A protein surface that mixes charged and oily side chains poses a chemical problem: a binder must displace water from both kinds, and every polar group it buries needs a new partner. The surface here belonged to the citrate lyase acyl carrier protein from Clostridiaceae, and the starting design was a 65-residue minibinder. All structures and binding effects described here were predicted, and none were measured.

Target sequence: MDMKGIGQAGSLESNDVMVTVELLEQEDLTIELESTVKEQFGKQIEEVTREVLKEMKVDKAFIRIIDKGALDFAVRARIKTAINRARRSE

Starting binder: MNVKEFARQVISVLEEISEDGTPEEVRAVIKKAIKRVEKVLAENGKSEESKKLEPLLKKLKKMLK

Predicted structure:
């Protein structure tokens, strides 16, 4: 489904991550994180997310991350893809 | 660590980002995957499961050339 300003990447499969990005005009950044390894790696996942957002110059967005135990590099790549897709759908 | 699942994720991620990412973004993902594999090997390189990542590491490094 192609919605303006919204992009999605990844999957809900075991050991994967689903990332949804909604670009916003006025609201500050919000990150919602669900993770099967949240107690162990939740802070790291959030840090990775903020790093990618800063690199891509995204400062007004809603980001939803549903992590089923994805590797760090997969989280980074899915976030980048979701952002790129969100920008193309504007 | 499941080597099959890791290899599948690498391929899936690269295919996905190649569709929508710049060459620089794709290279950045490959570099991070290499770094992650090297870290696992350095920390757990004596396990037989972890050693199965060596062919993947070689392939990733070749992709950066």

The binder met the target through its first two helices. Each variant was built on the best design so far, called the baseline, and compared with it. Edits were carried forward only when the variant improved on that baseline.

The first variant, E25R+V29D, altered helix 2, where Glu25 grazed target Asn84 and Val29 lightly touched target Phe73 and Ala77. Compared with the baseline, it produced looser predicted binding. No reliable bound structure emerged, but a carboxylate beside two nonpolar side chains would plausibly lose water without compensation.

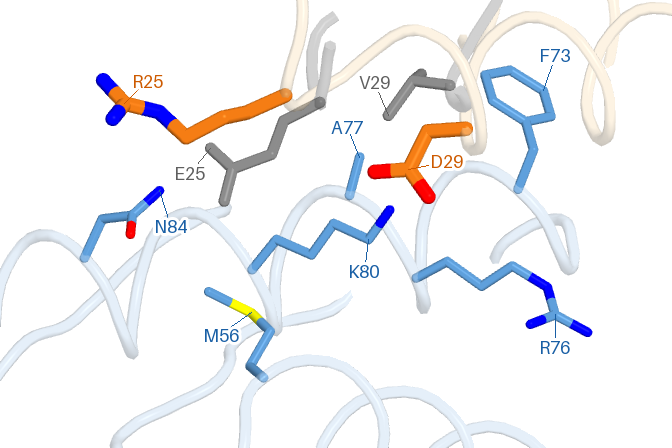
E25R+V29D is laid onto the earlier pose, with old side chains gray, new ones orange, and target residues, including Phe73, Ala77 and Asn84, blue. Only one of the repeated predictions is pictured each time, with dashes for its possible hydrogen bonds; the description keeps to bonds found in a majority of the models.

E16T+E25N+A33Y involved both helices. Binder Glu16 had formed a salt bridge with target Arg78, rested against Thr81 and hydrogen-bonded to the Gly10 backbone. Binder Glu25 had brushed target Asn84, and Ala33 had lain against target Phe73. The prediction amounted to a loss for binding. The new contacts were uncertain, although short, neutral threonine could not have preserved the salt bridge.

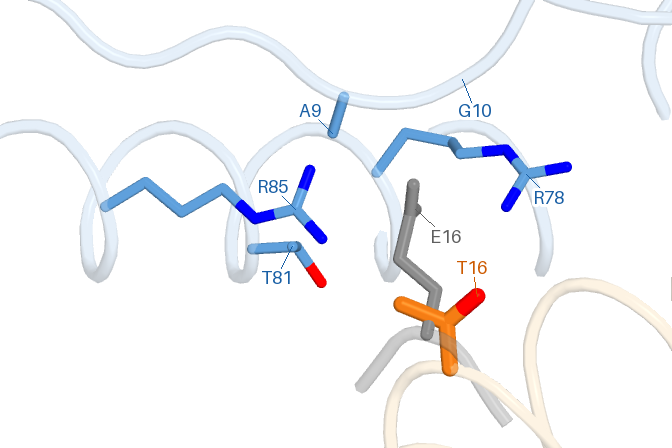
E16T is overlaid on the earlier pose near target Gly10, Arg78 and Thr81.

In F6V+D20E+A33L, the edits replaced Phe6, which touched target Leu71; Asp20, which paired with target Arg85 and Arg88; and Ala33, beside target Phe73. Of the two designs, neither was clearly the better predicted binder, so the baseline stayed. Glutamate kept the negative charge, which may have helped, but the variant could not be placed with confidence.

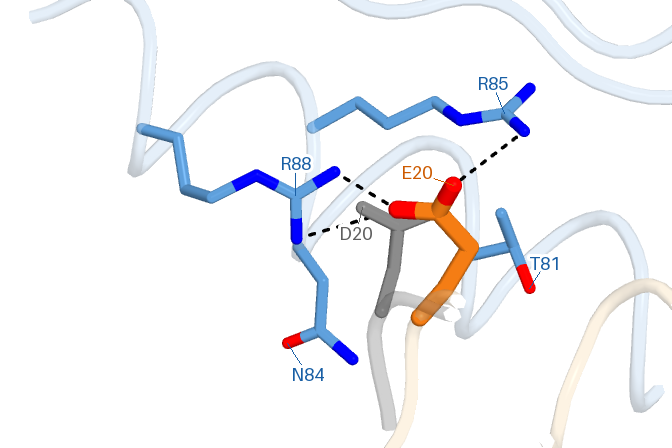
D20E is shown with target Asn84, Arg85 and Arg88.

The single edit Q9W removed a helix 1 glutamine that hydrogen-bonded to the backbone of target Asn15. Predicted affinity was compromised. The model gave no dependable arrangement; perhaps the rigid indole fitted poorly against the target loop that the slender amide had reached.

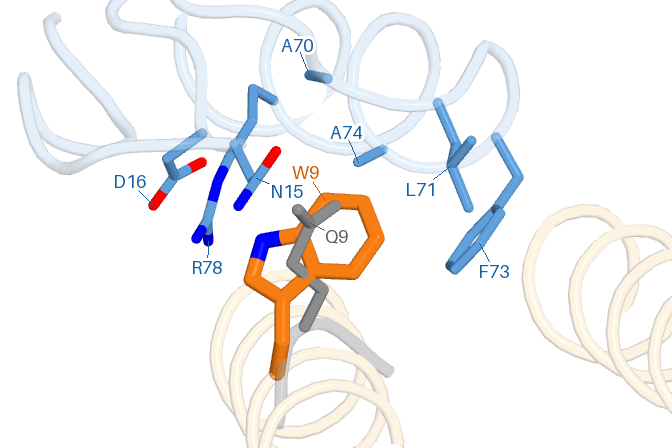
Q9W appears among target Asn15, Asp16, Leu71 and Phe73.

F6V+E16F+D20H shortened the binder's contact with target Leu71 and replaced the acids paired with target Arg78, Arg85 and Arg88. With these edits made, the baseline was expected to remain the better binder. The variant's position was unresolved, and lost charge pairing was a likely contributor.

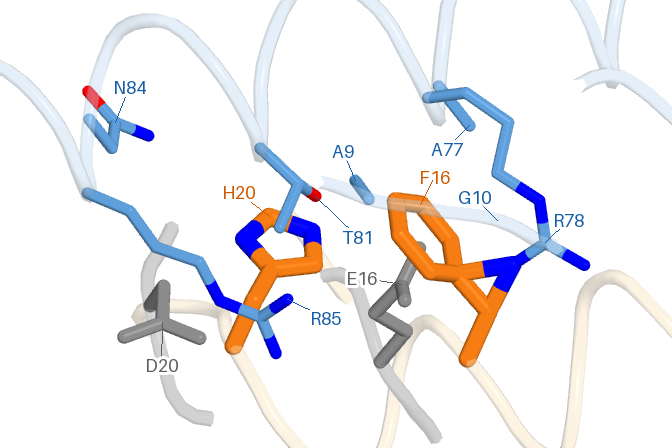
E16F+D20H is drawn with target Arg78, Thr81 and Arg85.

E16W+D20Y exchanged the same two arginine-binding acids for aromatic residues while leaving binder Phe6 intact. Modelled binding was looser than the baseline's. Although no trustworthy pose was found, the result suggested that rings, which can stack on arginine, did not substitute for this pair of carboxylates.

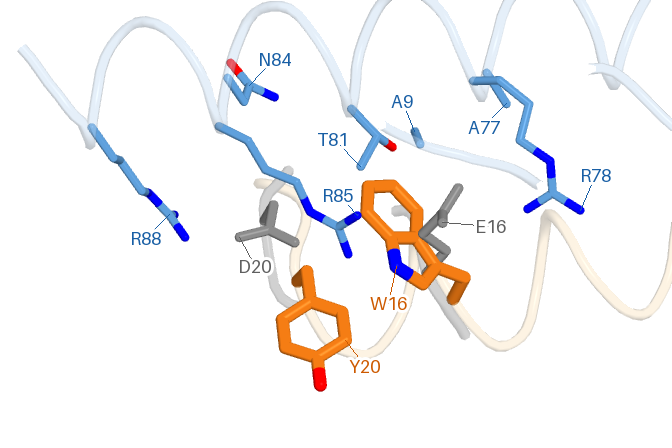
E16W+D20Y is superimposed on the earlier pose beside target Arg78, Arg85 and Arg88.

Q9F+D20R+E25D changed the binder residues that met the target at the Asn15 backbone, at Arg85 and Arg88, and marginally at Asn84. Together they counted as a predicted loss for binding. The geometry remained unknown, but an arginine at binder position 20 would probably have been repelled by the aspartate's former partners.

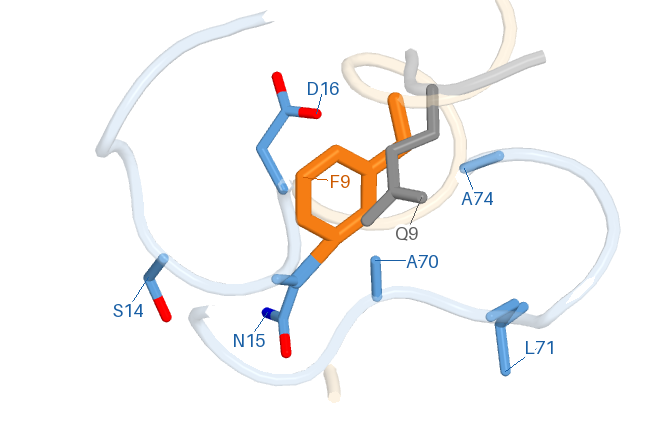
Q9F is shown near target Ser14, Asn15 and Asp16.

E5V+F6Y+E19Q lay wholly in helix 1, where Glu5 hydrogen-bonded to target Asn15, Phe6 leaned on target Leu71, and Glu19 paired with target Arg85. Of the two designs, the better computed binder was the baseline. Without a credible complex, the removed polar contacts and the added hydroxyl all remained possible causes.

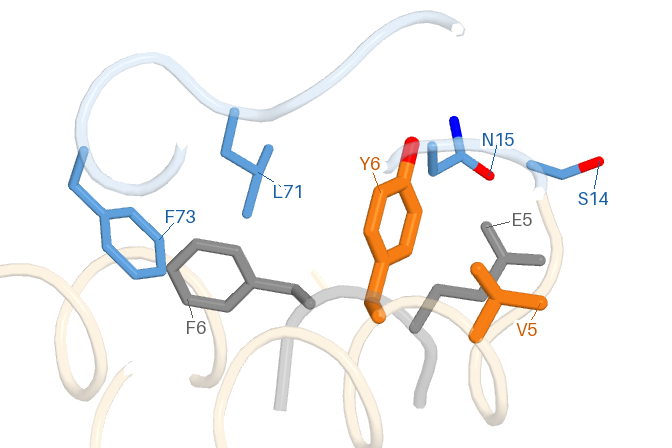
E5V+F6Y appears with target Asn15, Leu71 and Phe73.

Q9R+V29F replaced the glutamine bonded to the backbone of target Asn15 and the valine that skimmed target Phe73 and Ala77. Predicted affinity was improved, and the variant became the baseline. Binder Arg9 formed salt bridges with target Glu13 and Asp16, despite lying near the like charge of Arg78, while binder Phe29 settled against target Phe73 and Ala77. Elsewhere, binder Arg36 gained a salt bridge to target Asp72, and binder Glu5 lost its hydrogen bond. The benefit could have come from charge pairing, fuller nonpolar packing or both.

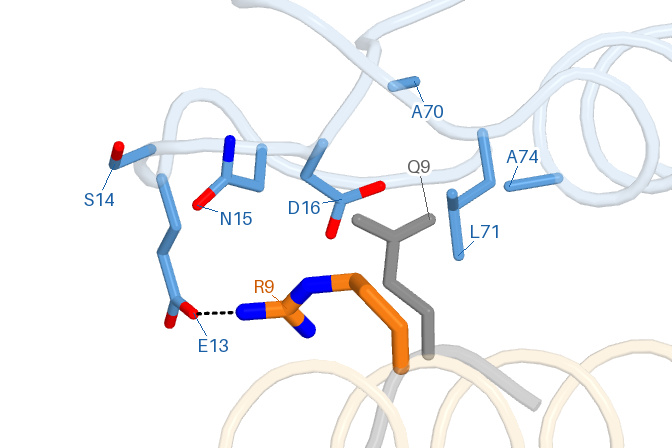
Q9R is drawn with target Glu13, Asn15 and Asp16.

R8K exchanged one positive side chain for another at a helix 1 position with no persistent target contact. With this edit, the baseline was predicted to be outperformed, and Lys8 was kept. It formed a salt bridge with target Glu13, and binder Val13 gained contact with target Arg78. Since the charge was unchanged, lysine's length or smaller head group presumably suited the geometry.

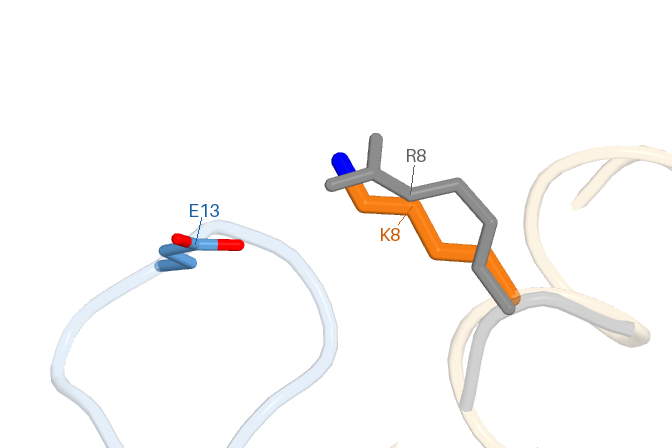
R8K is shown with target Glu13.

E25Q+K32G+R36F revised helix 2. In the current baseline, Glu25 lay against target Lys80 and hydrogen-bonded to Asn84. Binder Lys32 and Arg36 both touched target Phe73, the former close to the positive target Arg76 and the latter paired with target Asp72. The edits produced tighter predicted binding and were carried forward.

Gln25 preserved the glutamate's contacts, Gly32 scarcely reached the target, and Phe36 covered target Leu71 and Phe73. Binder Ala33 also met target Phe73, and binder Arg9 gained hydrogen bonds to the backbone of target Ser14 and Asn15, though some packing on Asn15 and Ala74 was lost. Reduced repulsion and added nonpolar burial probably outweighed the missing salt bridge.

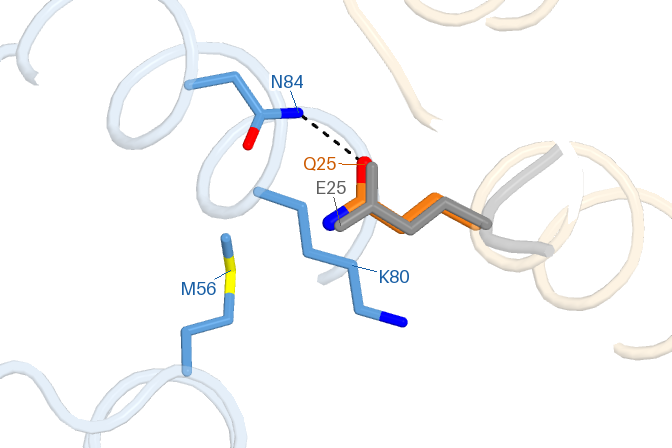
E25Q appears beside target Met56, Lys80 and Asn84.

F6V+F29L substituted smaller aliphatic groups for two binder rings: Phe6, on target Leu71 and Phe73, and Phe29, on target Phe73 and Ala77. This was a large loss for predicted binding. No convincing pose remained. Both replacements were still hydrophobic, so size or ring shape seemed to matter at one or both positions.

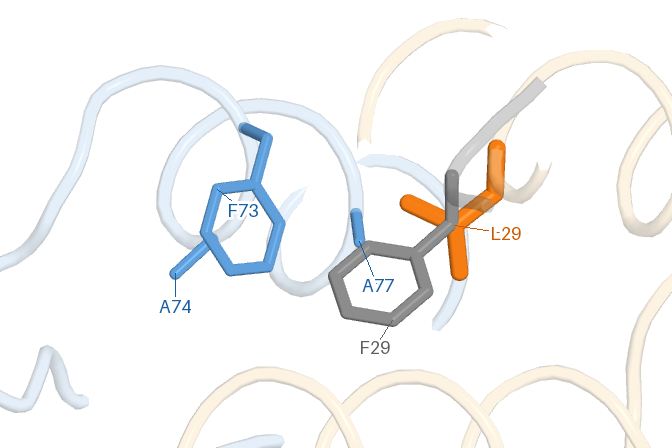
F29L is shown with target Phe73, Ala74 and Ala77.

K8G+E16Y+A33I altered Lys8, by now only brushing target Glu13; Glu16, which engaged target Ala9, Gly10, Arg78, Thr81 and Arg85; and Ala33, against target Phe73. Of the two designs, the baseline was by far the better predicted binder. The variant's contacts could not be established. Disruption of the Glu16 network was a plausible cause, though glycine could also have loosened the helix and isoleucine crowded the target ring.

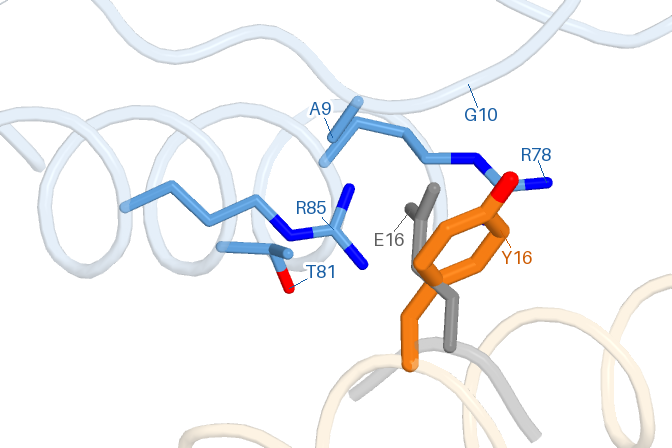
E16Y is drawn among target Gly10, Arg78, Thr81 and Arg85.

N44S changed a helix 2 asparagine that made no lasting contact with the target. Predicted affinity was essentially unaltered, and the edit was not retained. Serine made no lasting contact either, as expected for a position outside the interface.

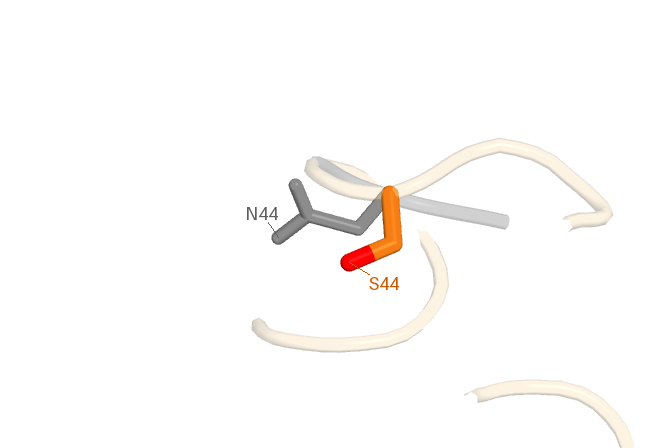
N44S is shown with no target residue near enough to draw.

E16F+F36M replaced the glutamate bridging target Arg78 and Arg85 and the ring covering target Leu71 and Phe73. With these edits made, the baseline was expected to be much the better binder. The bound arrangement was doubtful, but phenylalanine could supply neither the salt bridges nor the hydrogen bond to target Gly10, and methionine may have covered the nonpolar patch less well.

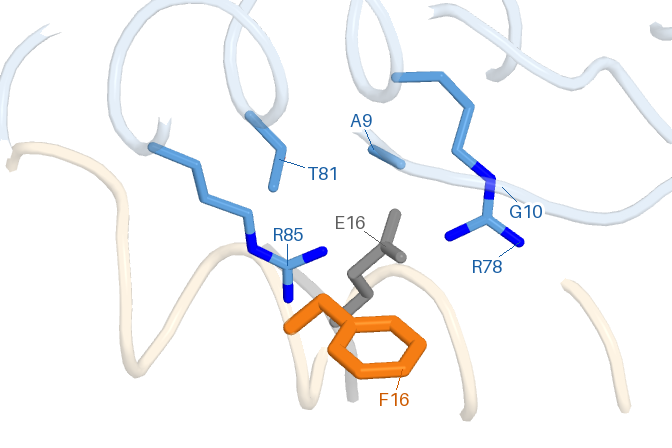
E16F appears with target Gly10, Arg78 and Arg85.

R9M+S18T returned to helix 1. Arg9 had paired with target Glu13 and Asp16 and bonded to the Ser14 and Asn15 backbone, while sitting near target Arg78; binder Ser18 had no stable partner on the target. The variant gave tighter computed binding and became the baseline. Met9 rested on target Phe73, Thr18 stayed out of contact, and binder Met1 and Val10 lost some packing. Exposed salt bridges often yield little net energy, so trading them for nonpolar contact and less repulsion may have paid, although R9M was not tested alone.

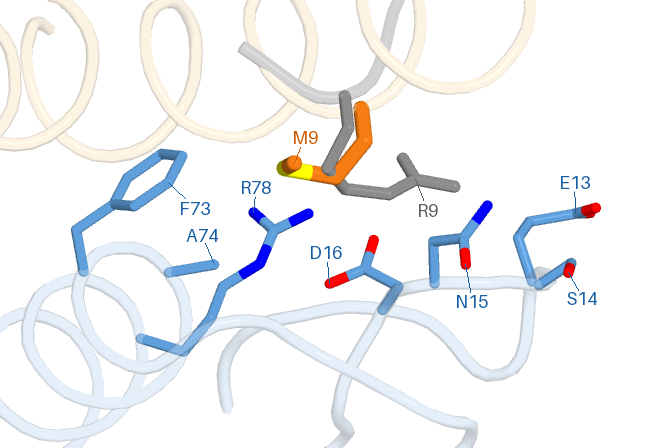
R9M is shown among target Glu13, Asp16, Phe73 and Arg78.

V10I+E15A+A28E changed Val10, which only grazed target Phe73; Glu15, which had no regular target contact; and Ala28, which just reached target Lys80. The combination was a predicted gain for binding and was kept. Ile10 pressed against target Phe73, and Glu28 formed a salt bridge with target Lys80 despite the nearby negative charge of target Glu55. Binder Glu5 and Phe6 picked up contacts with target Asn15, while Phe6 left target Phe73. The extra methylene and the new ion pair were both reasonable explanations, but the edits were not separated.

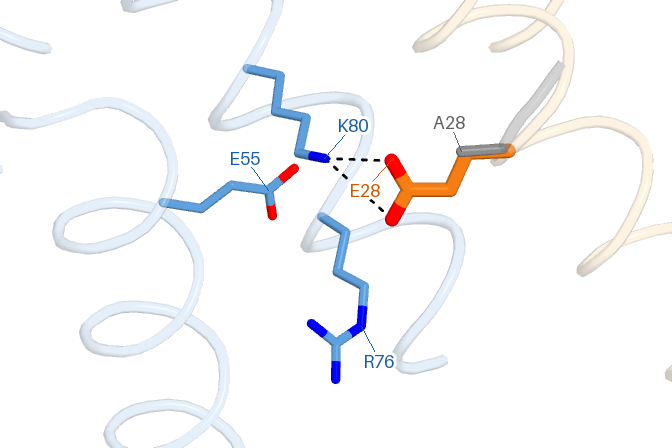
A28E is drawn with target Glu55, Arg76 and Lys80.

This variant was the best design overall, with far better predicted binding than the start and a confidently modelled interface. It carried R8K+Q9M+V10I+E15A+S18T+E25Q+A28E+V29F+K32G+R36F.

Final binder: MNVKEFAKMIISVLAEITEDGTPEQVREFIKGAIKFVEKVLAENGKSEESKKLEPLLKKLKKMLK

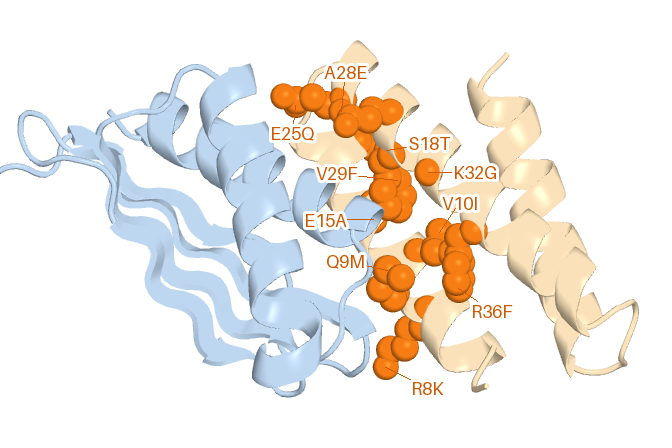
The whole final complex is shown with the target pale blue, the binder pale orange, and side chains that differ from the start as orange spheres.

The predictions favored a binder that surrounded the target's Leu71, Phe73 and Ala77 with nonpolar side chains: phenylalanines at binder positions 6, 29 and 36, supported by Met9, Ile10, Ile17 and a small Ala33. Position 9 appeared to suit a flexible chain, since arginine and methionine both featured in gains, whereas tryptophan alone and phenylalanine with other edits fared worse.

The target's positive side chains were best met by acids, with binder Glu16 facing target Arg78 and Arg85, Asp20 facing target Arg85 and Arg88, and Glu28 facing target Lys80. Binder Glu5, Ser12 and Gln25 added hydrogen bonds to target Asn15, Arg78 and Asn84, respectively. Although the evidence came from combined edits, the predictions argued against replacing Glu16, removing the negative charge at position 20, putting an acid at position 29, or shrinking Phe6 and Phe29 together.